# Side-chain swaps in a nanobody against a PhoU domain-containing protein

The target is a bacterial PhoU domain-containing protein.

Target sequence: MYHLLNELFEGVYQGLEMAVCAVRENNQTVAQEVVAMKEEVNRRTQAELERQSHSLAQGDGARLDVLNAEFELTDKLKRIYSLSKRIAKYWL

Starting nanobody, numbered sequentially along the chain: QVQLQESGGGLVQPGGSLRLSCAASGSISSYSFLGWYRQPPGKQREWVATISKGGIIVYADSVKGRFAISRDNAKNTVYLQMNDLKPEDTAVYYCNARNTRGPSWGQGTQVTVSS

All structures and binding outcomes here are computed, and none has been tested by experiment.

## The CDR2 and CDR1 contacts

The first design swaps the binder's Ile56 to Phe, and is predicted to be far less able to bind than the starting nanobody, the initial incumbent. The ring meets the same target residues as this CDR2 isoleucine did: Asn42, Thr45, Gln46, Leu49 and Lys78. However, the binder's Val58 loses touch with target Glu50, suggesting that the extra bulk disturbs the fit nearby.

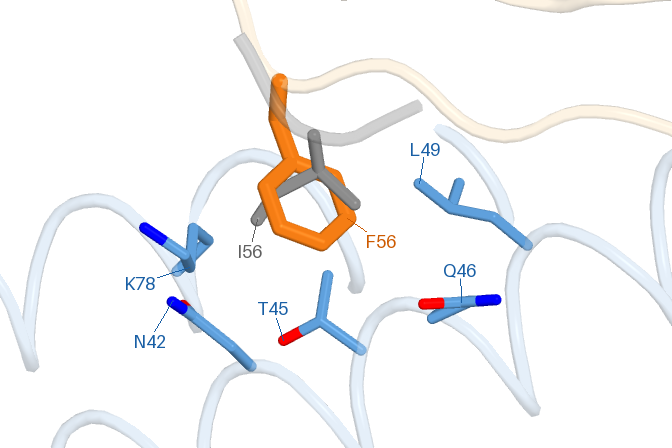
Ile56 to Phe, with the old side chain gray, the new one orange, and target Asn42, Thr45, Gln46, Leu49 and Lys78 blue. The close-ups each come from a single predicted structure, whose polar contacts are dashed; the description keeps to bonds found in a majority of the models.

Swapping Ser32 to Pro in CDR1 is expected to make the nanobody a weaker binder. Serine both touches and hydrogen-bonds to target Asp75, whereas proline only touches it. With neither a hydroxyl nor a backbone NH, proline has no donor to offer the carboxylate, which probably explains the loss.

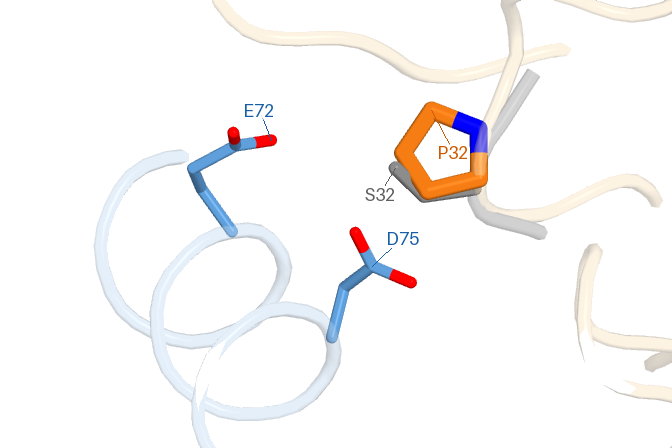
Ser32 to Pro, with target Glu72 and Asp75.

## The CDR3 loop and the CDR2 strand

With Gly102 to Thr in CDR3, predicted affinity falls far below the incumbent's. Glycine grazes target Asn68, threonine also brushes Leu64, and the binder's Arg101 gains a backbone hydrogen bond to Asn68. These gains do not explain the result, but the loop may need glycine's small size or backbone freedom.

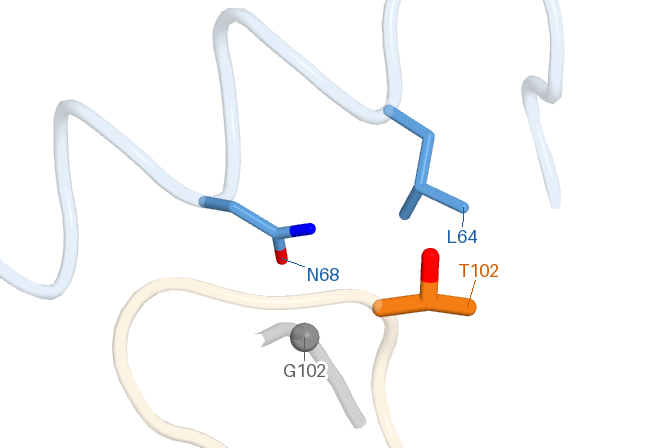
Gly102 to Thr, with target Leu64 and Asn68.

The Ile56 to Tyr variant is modelled as less able to bind. Tyrosine hydrogen-bonds to the backbone of target Asn42 and keeps Thr45, Leu49 and Lys78, but gives up Gln46. The binder's Val58 again parts from target Glu50, so both aromatic rings appear to fit this helical surface less well than isoleucine.

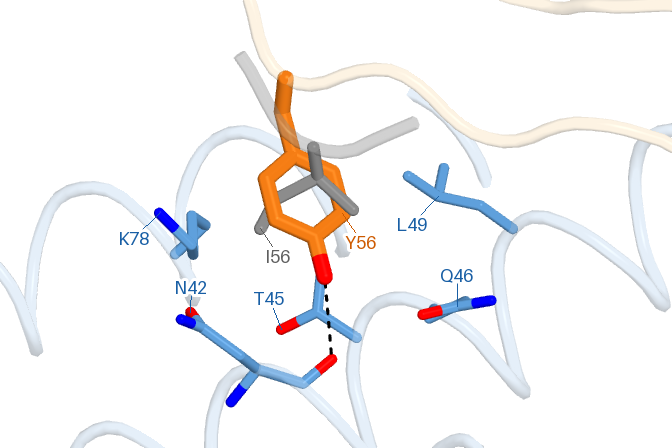
Ile56 to Tyr, with target Asn42, Thr45, Gln46, Leu49 and Lys78.

Swapping Arg98 to Lys in CDR3 is predicted to leave a much weaker binder. Arginine lies against target Leu56 and Phe71, while the variant cannot be placed reliably enough to assign contacts. Positive charge alone evidently does not suffice beside these hydrophobic residues.

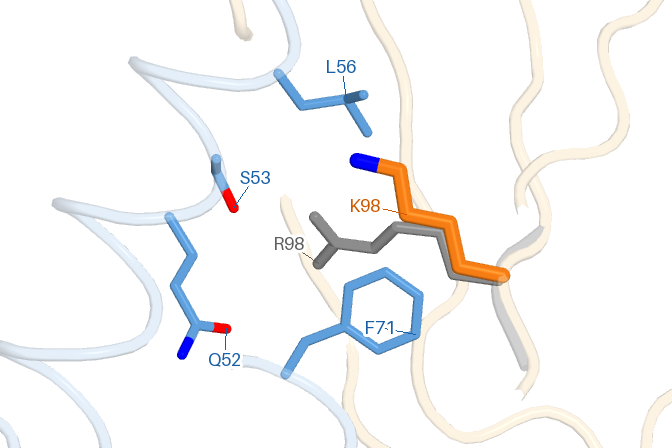
Arg98 to Lys laid onto the earlier design's pose, with target Gln52, Ser53, Leu56 and Phe71.

With Thr100 to Ser, also in CDR3, computed affinity rises, and this design becomes the incumbent. Both residues make backbone hydrogen bonds to target Asn68 and Glu72 and rest against Glu72. The unchanged contacts leave the gain unexplained, although removing the methyl branch may ease the loop's conformation.

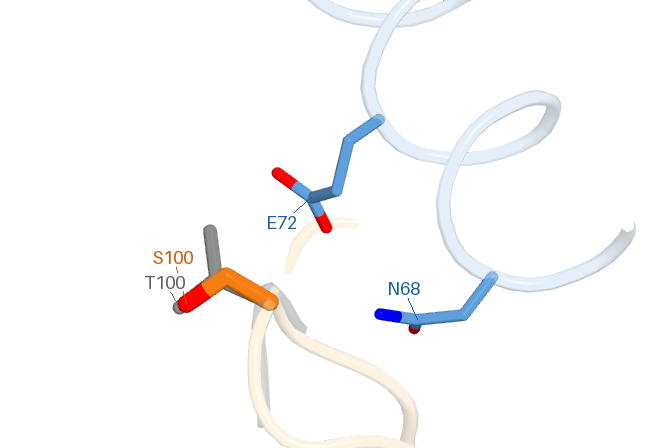
Thr100 to Ser, with target Asn68 and Glu72.

The Ile57 to Thr variant, in CDR2, is expected to bind less well than the new incumbent. A glancing contact with target Gln46 becomes a hydrogen bond from the binder's backbone. That does not account for the decline, which may originate in the nanobody's own packing.

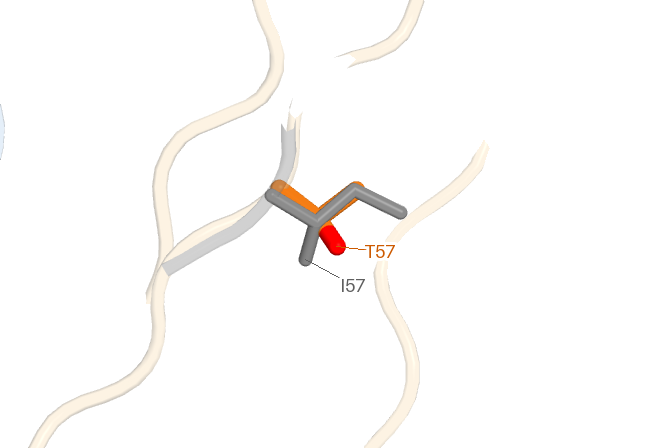
Ile57 to Thr, with no target residue near enough to be drawn.

Swapping Gly102 to Leu is predicted to weaken binding greatly. Leucine settles against target Leu64, replacing glycine's faint contact with Asn68. Pairing two leucines looks chemically attractive, but as with threonine, the cost of losing glycine seems to dominate.

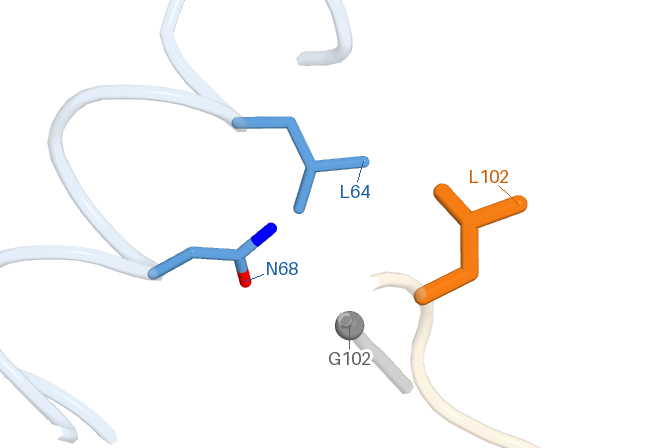
Gly102 to Leu, with target Leu64 and Asn68.

## Around target Phe71 and Asn68

With Phe33 to Trp in CDR1, modelled affinity drops sharply. Phenylalanine contacts target Leu49, Phe71, Thr74 and Asp75. Tryptophan keeps all but Asp75 and adds a hydrogen bond to the Phe71 backbone, yet its larger ring may be hard to accommodate between the target's helices.

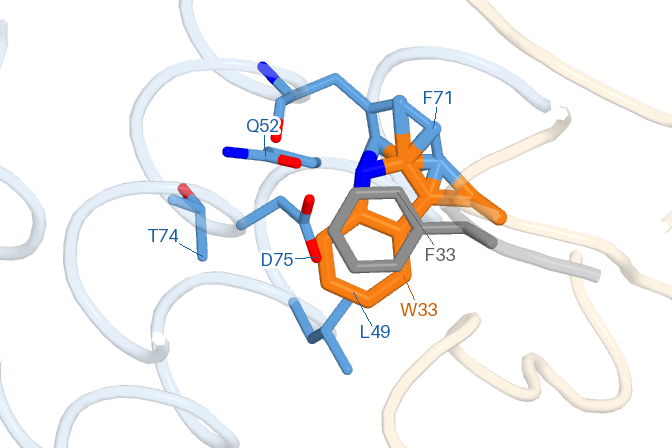
Phe33 to Trp, with target Leu49, Gln52, Phe71, Thr74 and Asp75.

The Asn99 to Tyr variant, in CDR3, is predicted to be far less able to bind. Asparagine only skims target Asn68 and Glu72, and tyrosine skims Asn68 alone. So small a change in contact explains little, and the ring may instead disturb the loop.

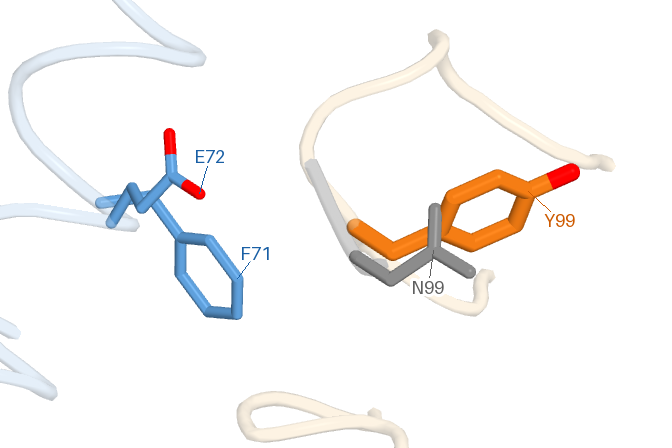
Asn99 to Tyr, with target Phe71 and Glu72.

Swapping Asn99 to Asp is expected to leave an about equally good binder, so the incumbent stays. The light contacts with target Asn68 and Glu72 give way to an equally light one with Leu64. Aspartate is close to asparagine in shape, suggesting that size matters more here than charge.

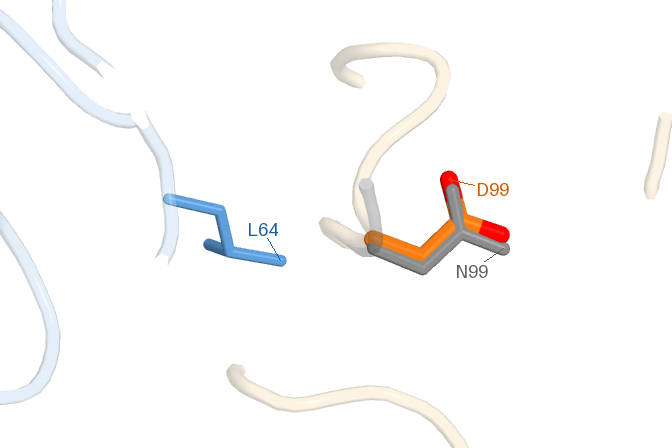
Asn99 to Asp, with the old binder laid onto the new pose and target Leu64 drawn.

With Arg98 to Leu, predicted affinity increases, and the swap joins Ser100 in the incumbent. Arginine touched target Leu56 and Phe71 and by now also hydrogen-bonded to Asn68. Leucine keeps only Phe71, and the binder's Ile56 loses target Thr45. The gain despite these losses suggests that a compact, uncharged side chain suits this hydrophobic patch, perhaps by avoiding the cost of burying a charge.

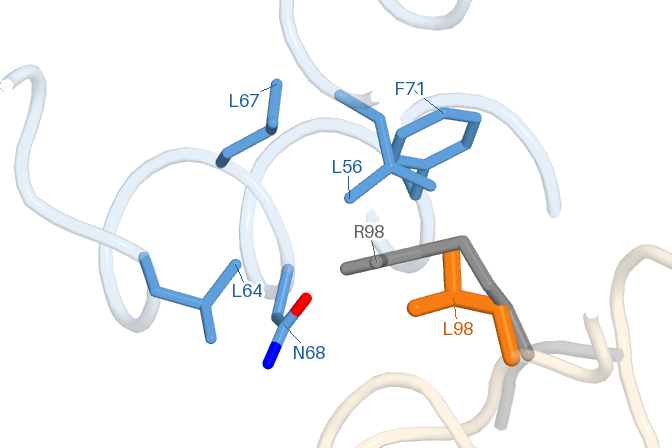
Arg98 to Leu, with target Leu56, Leu64, Leu67, Asn68 and Phe71.

The Gly102 to His variant is computed to be less able to bind. Glycine's slight touch on target Asn68 disappears, and histidine finds no lasting partner. The binder's Ser32 also loses its packing against target Asp75, and Ser100 its contact and backbone hydrogen bond with Glu72. Branched, hydrophobic and aromatic replacements all fare worse, consistent with a loop shape that depends on glycine.

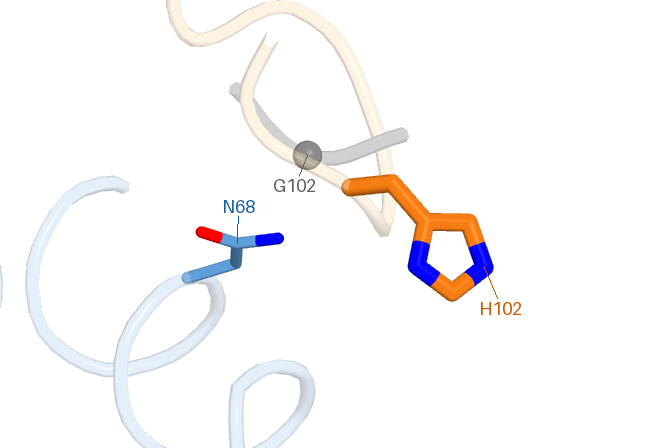
Gly102 to His, with target Asn68.

## Around target Ser53, Leu64 and Asp75

Swapping Thr50 to Arg in CDR2 is predicted to leave a far weaker binder. Threonine hydrogen-bonds to target Ser53, whereas the arginine variant yields no dependable binding arrangement. A long, charged side chain probably has too little room where a short hydroxyl already reaches the target.

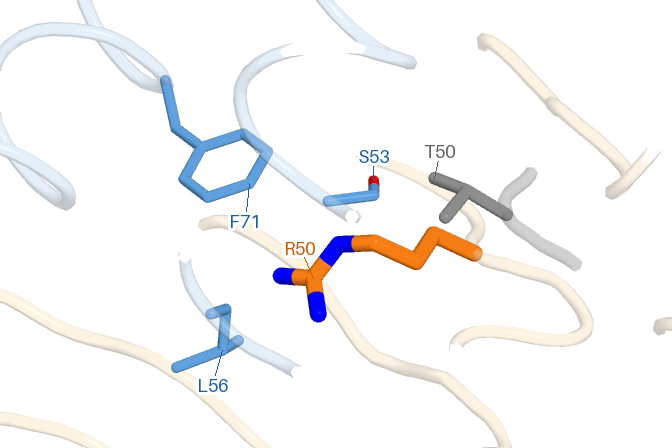
Thr50 to Arg, with target Ser53, Leu56 and Phe71.

With Pro103 to Gln in CDR3, expected affinity rises, and the swap is carried forward with Leu98 and Ser100. Proline contacts target Leu56 and Leu64, and glutamine only Leu64, but CDR1 shifts as well. The binder's Ser32 moves its hydrogen bond from target Glu72 to Asn68, and its packing from Asp75 to Glu72, while the binder's Phe33 trades target Leu49 for Ser53. Releasing proline's backbone constraint may let the nanobody seat itself more favorably.

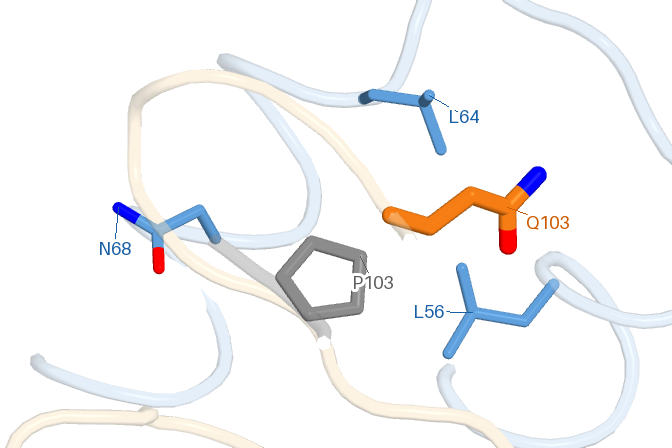
Pro103 to Gln, with target Leu56, Leu64 and Asn68.

The Leu98 to Tyr variant is predicted to bind much less well. In the incumbent, leucine now nestles among target Leu56, Leu64, Leu67, Asn68 and Phe71. Tyrosine loses Leu56 but hydrogen-bonds to the backbones of Leu64 and Asn68. Elsewhere, the binder's Phe33 loses target Ser53, its Tyr37 loses a hydrogen bond to the Ser53 backbone, and its Lys53 loses a salt bridge to target Glu72. The ring probably props the surfaces apart.

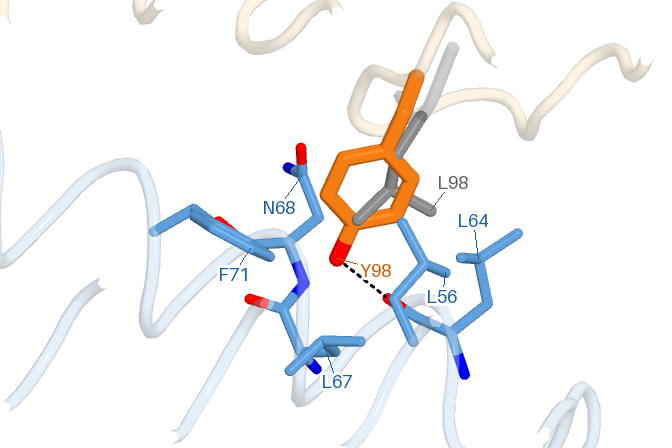
Leu98 to Tyr, with target Leu56, Leu64, Leu67, Asn68 and Phe71.

Swapping Phe33 to Asp is expected to leave binding about as strong, and the incumbent is retained. Of phenylalanine's contacts with target Ser53, Leu56 and Phe71, aspartate keeps only the last. The binder's Ser32 gains a hydrogen bond to target Glu72, while its Tyr37 loses the one to the Ser53 backbone. These changes may partly offset each other, and the position seems to tolerate shrinking better than the earlier enlargement to tryptophan.

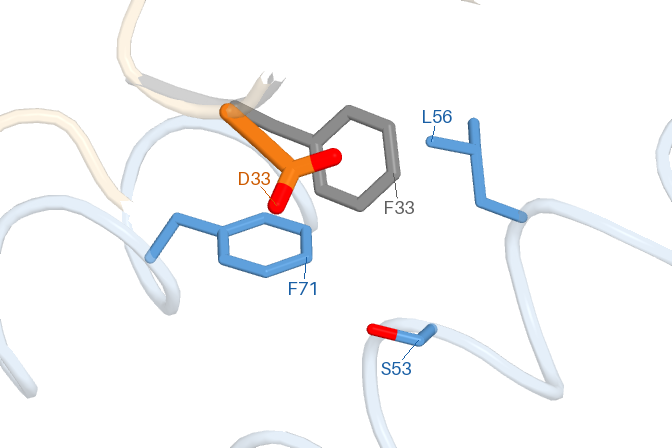
Phe33 to Asp, with target Ser53, Leu56 and Phe71.

With Ser52 to Glu in CDR2, modelled affinity decreases, and the swap is not kept. Serine hydrogen-bonds to target Asp75, whereas glutamate leans on Leu49 and brings its negative charge close to Asp75, where repulsion is likely. The binder's Ser32 returns from target Asn68 and Glu72 to Asp75, and its Phe33 from Ser53 to Leu49, largely reversing the shift that accompanied Gln103.

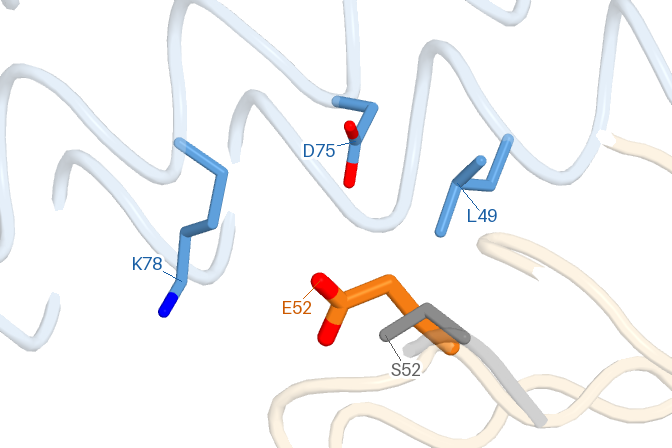
Ser52 to Glu, with the old binder laid onto the new pose and target Leu49, Asp75 and Lys78 drawn.

## The interface as a whole

The best design carries Thr100 to Ser, Arg98 to Leu and Pro103 to Gln, all in CDR3. It is predicted to bind far better than the starting nanobody, and its interface is modelled with confidence.

Final nanobody: QVQLQESGGGLVQPGGSLRLSCAASGSISSYSFLGWYRQPPGKQREWVATISKGGIIVYADSVKGRFAISRDNAKNTVYLQMNDLKPEDTAVYYCNALNSRGQSWGQGTQVTVSS

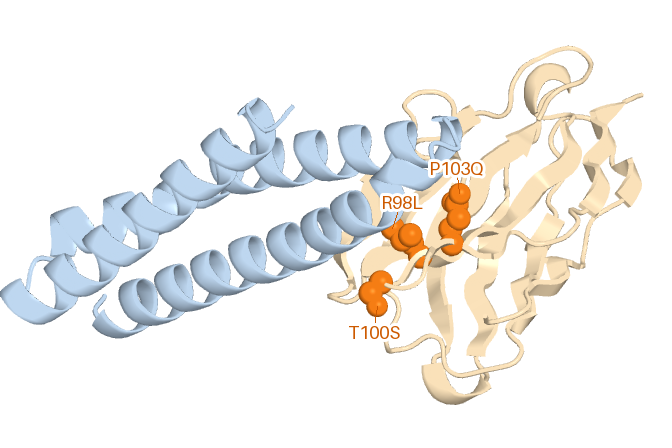
The final complex, with the target pale blue, the binder pale orange and the side chains that differ from the start as orange spheres.

The predictions favor a medium-sized aliphatic residue at binder position 98, where leucine occupies the patch formed by target Leu56, Leu64, Leu67, Asn68 and Phe71. Arginine does less well there, and lysine and tyrosine do poorly. The surrounding loop is best served by asparagine or aspartate at 99, serine at 100, glycine at 102 and glutamine at 103.

The target's acidic residues call for hydrogen-bond donors and complementary charge. The binder's Ser52 and the backbones of its Lys53 and Gly54 engage target Asp75, while Lys53 pairs with target Glu72 and Ser32 bonds to target Asn68. Along the other helix, the predictions favor the short, polar Thr50 facing target Ser53, and the branched Ile56 against target Thr45, Leu49 and Lys78, with isoleucine also kept at 57. The binder's Tyr37, Trp47 and Val58 complete this face, although none was varied.

The swaps to avoid, on these predictions, are larger rings at binder positions 33, 56, 98 and 99, arginine at 50, proline at 32, a negative charge at 52, and added bulk at 102. A new hydrogen bond or hydrophobic contact is a poor guide by itself, since several designs gain one and are still predicted to bind more weakly.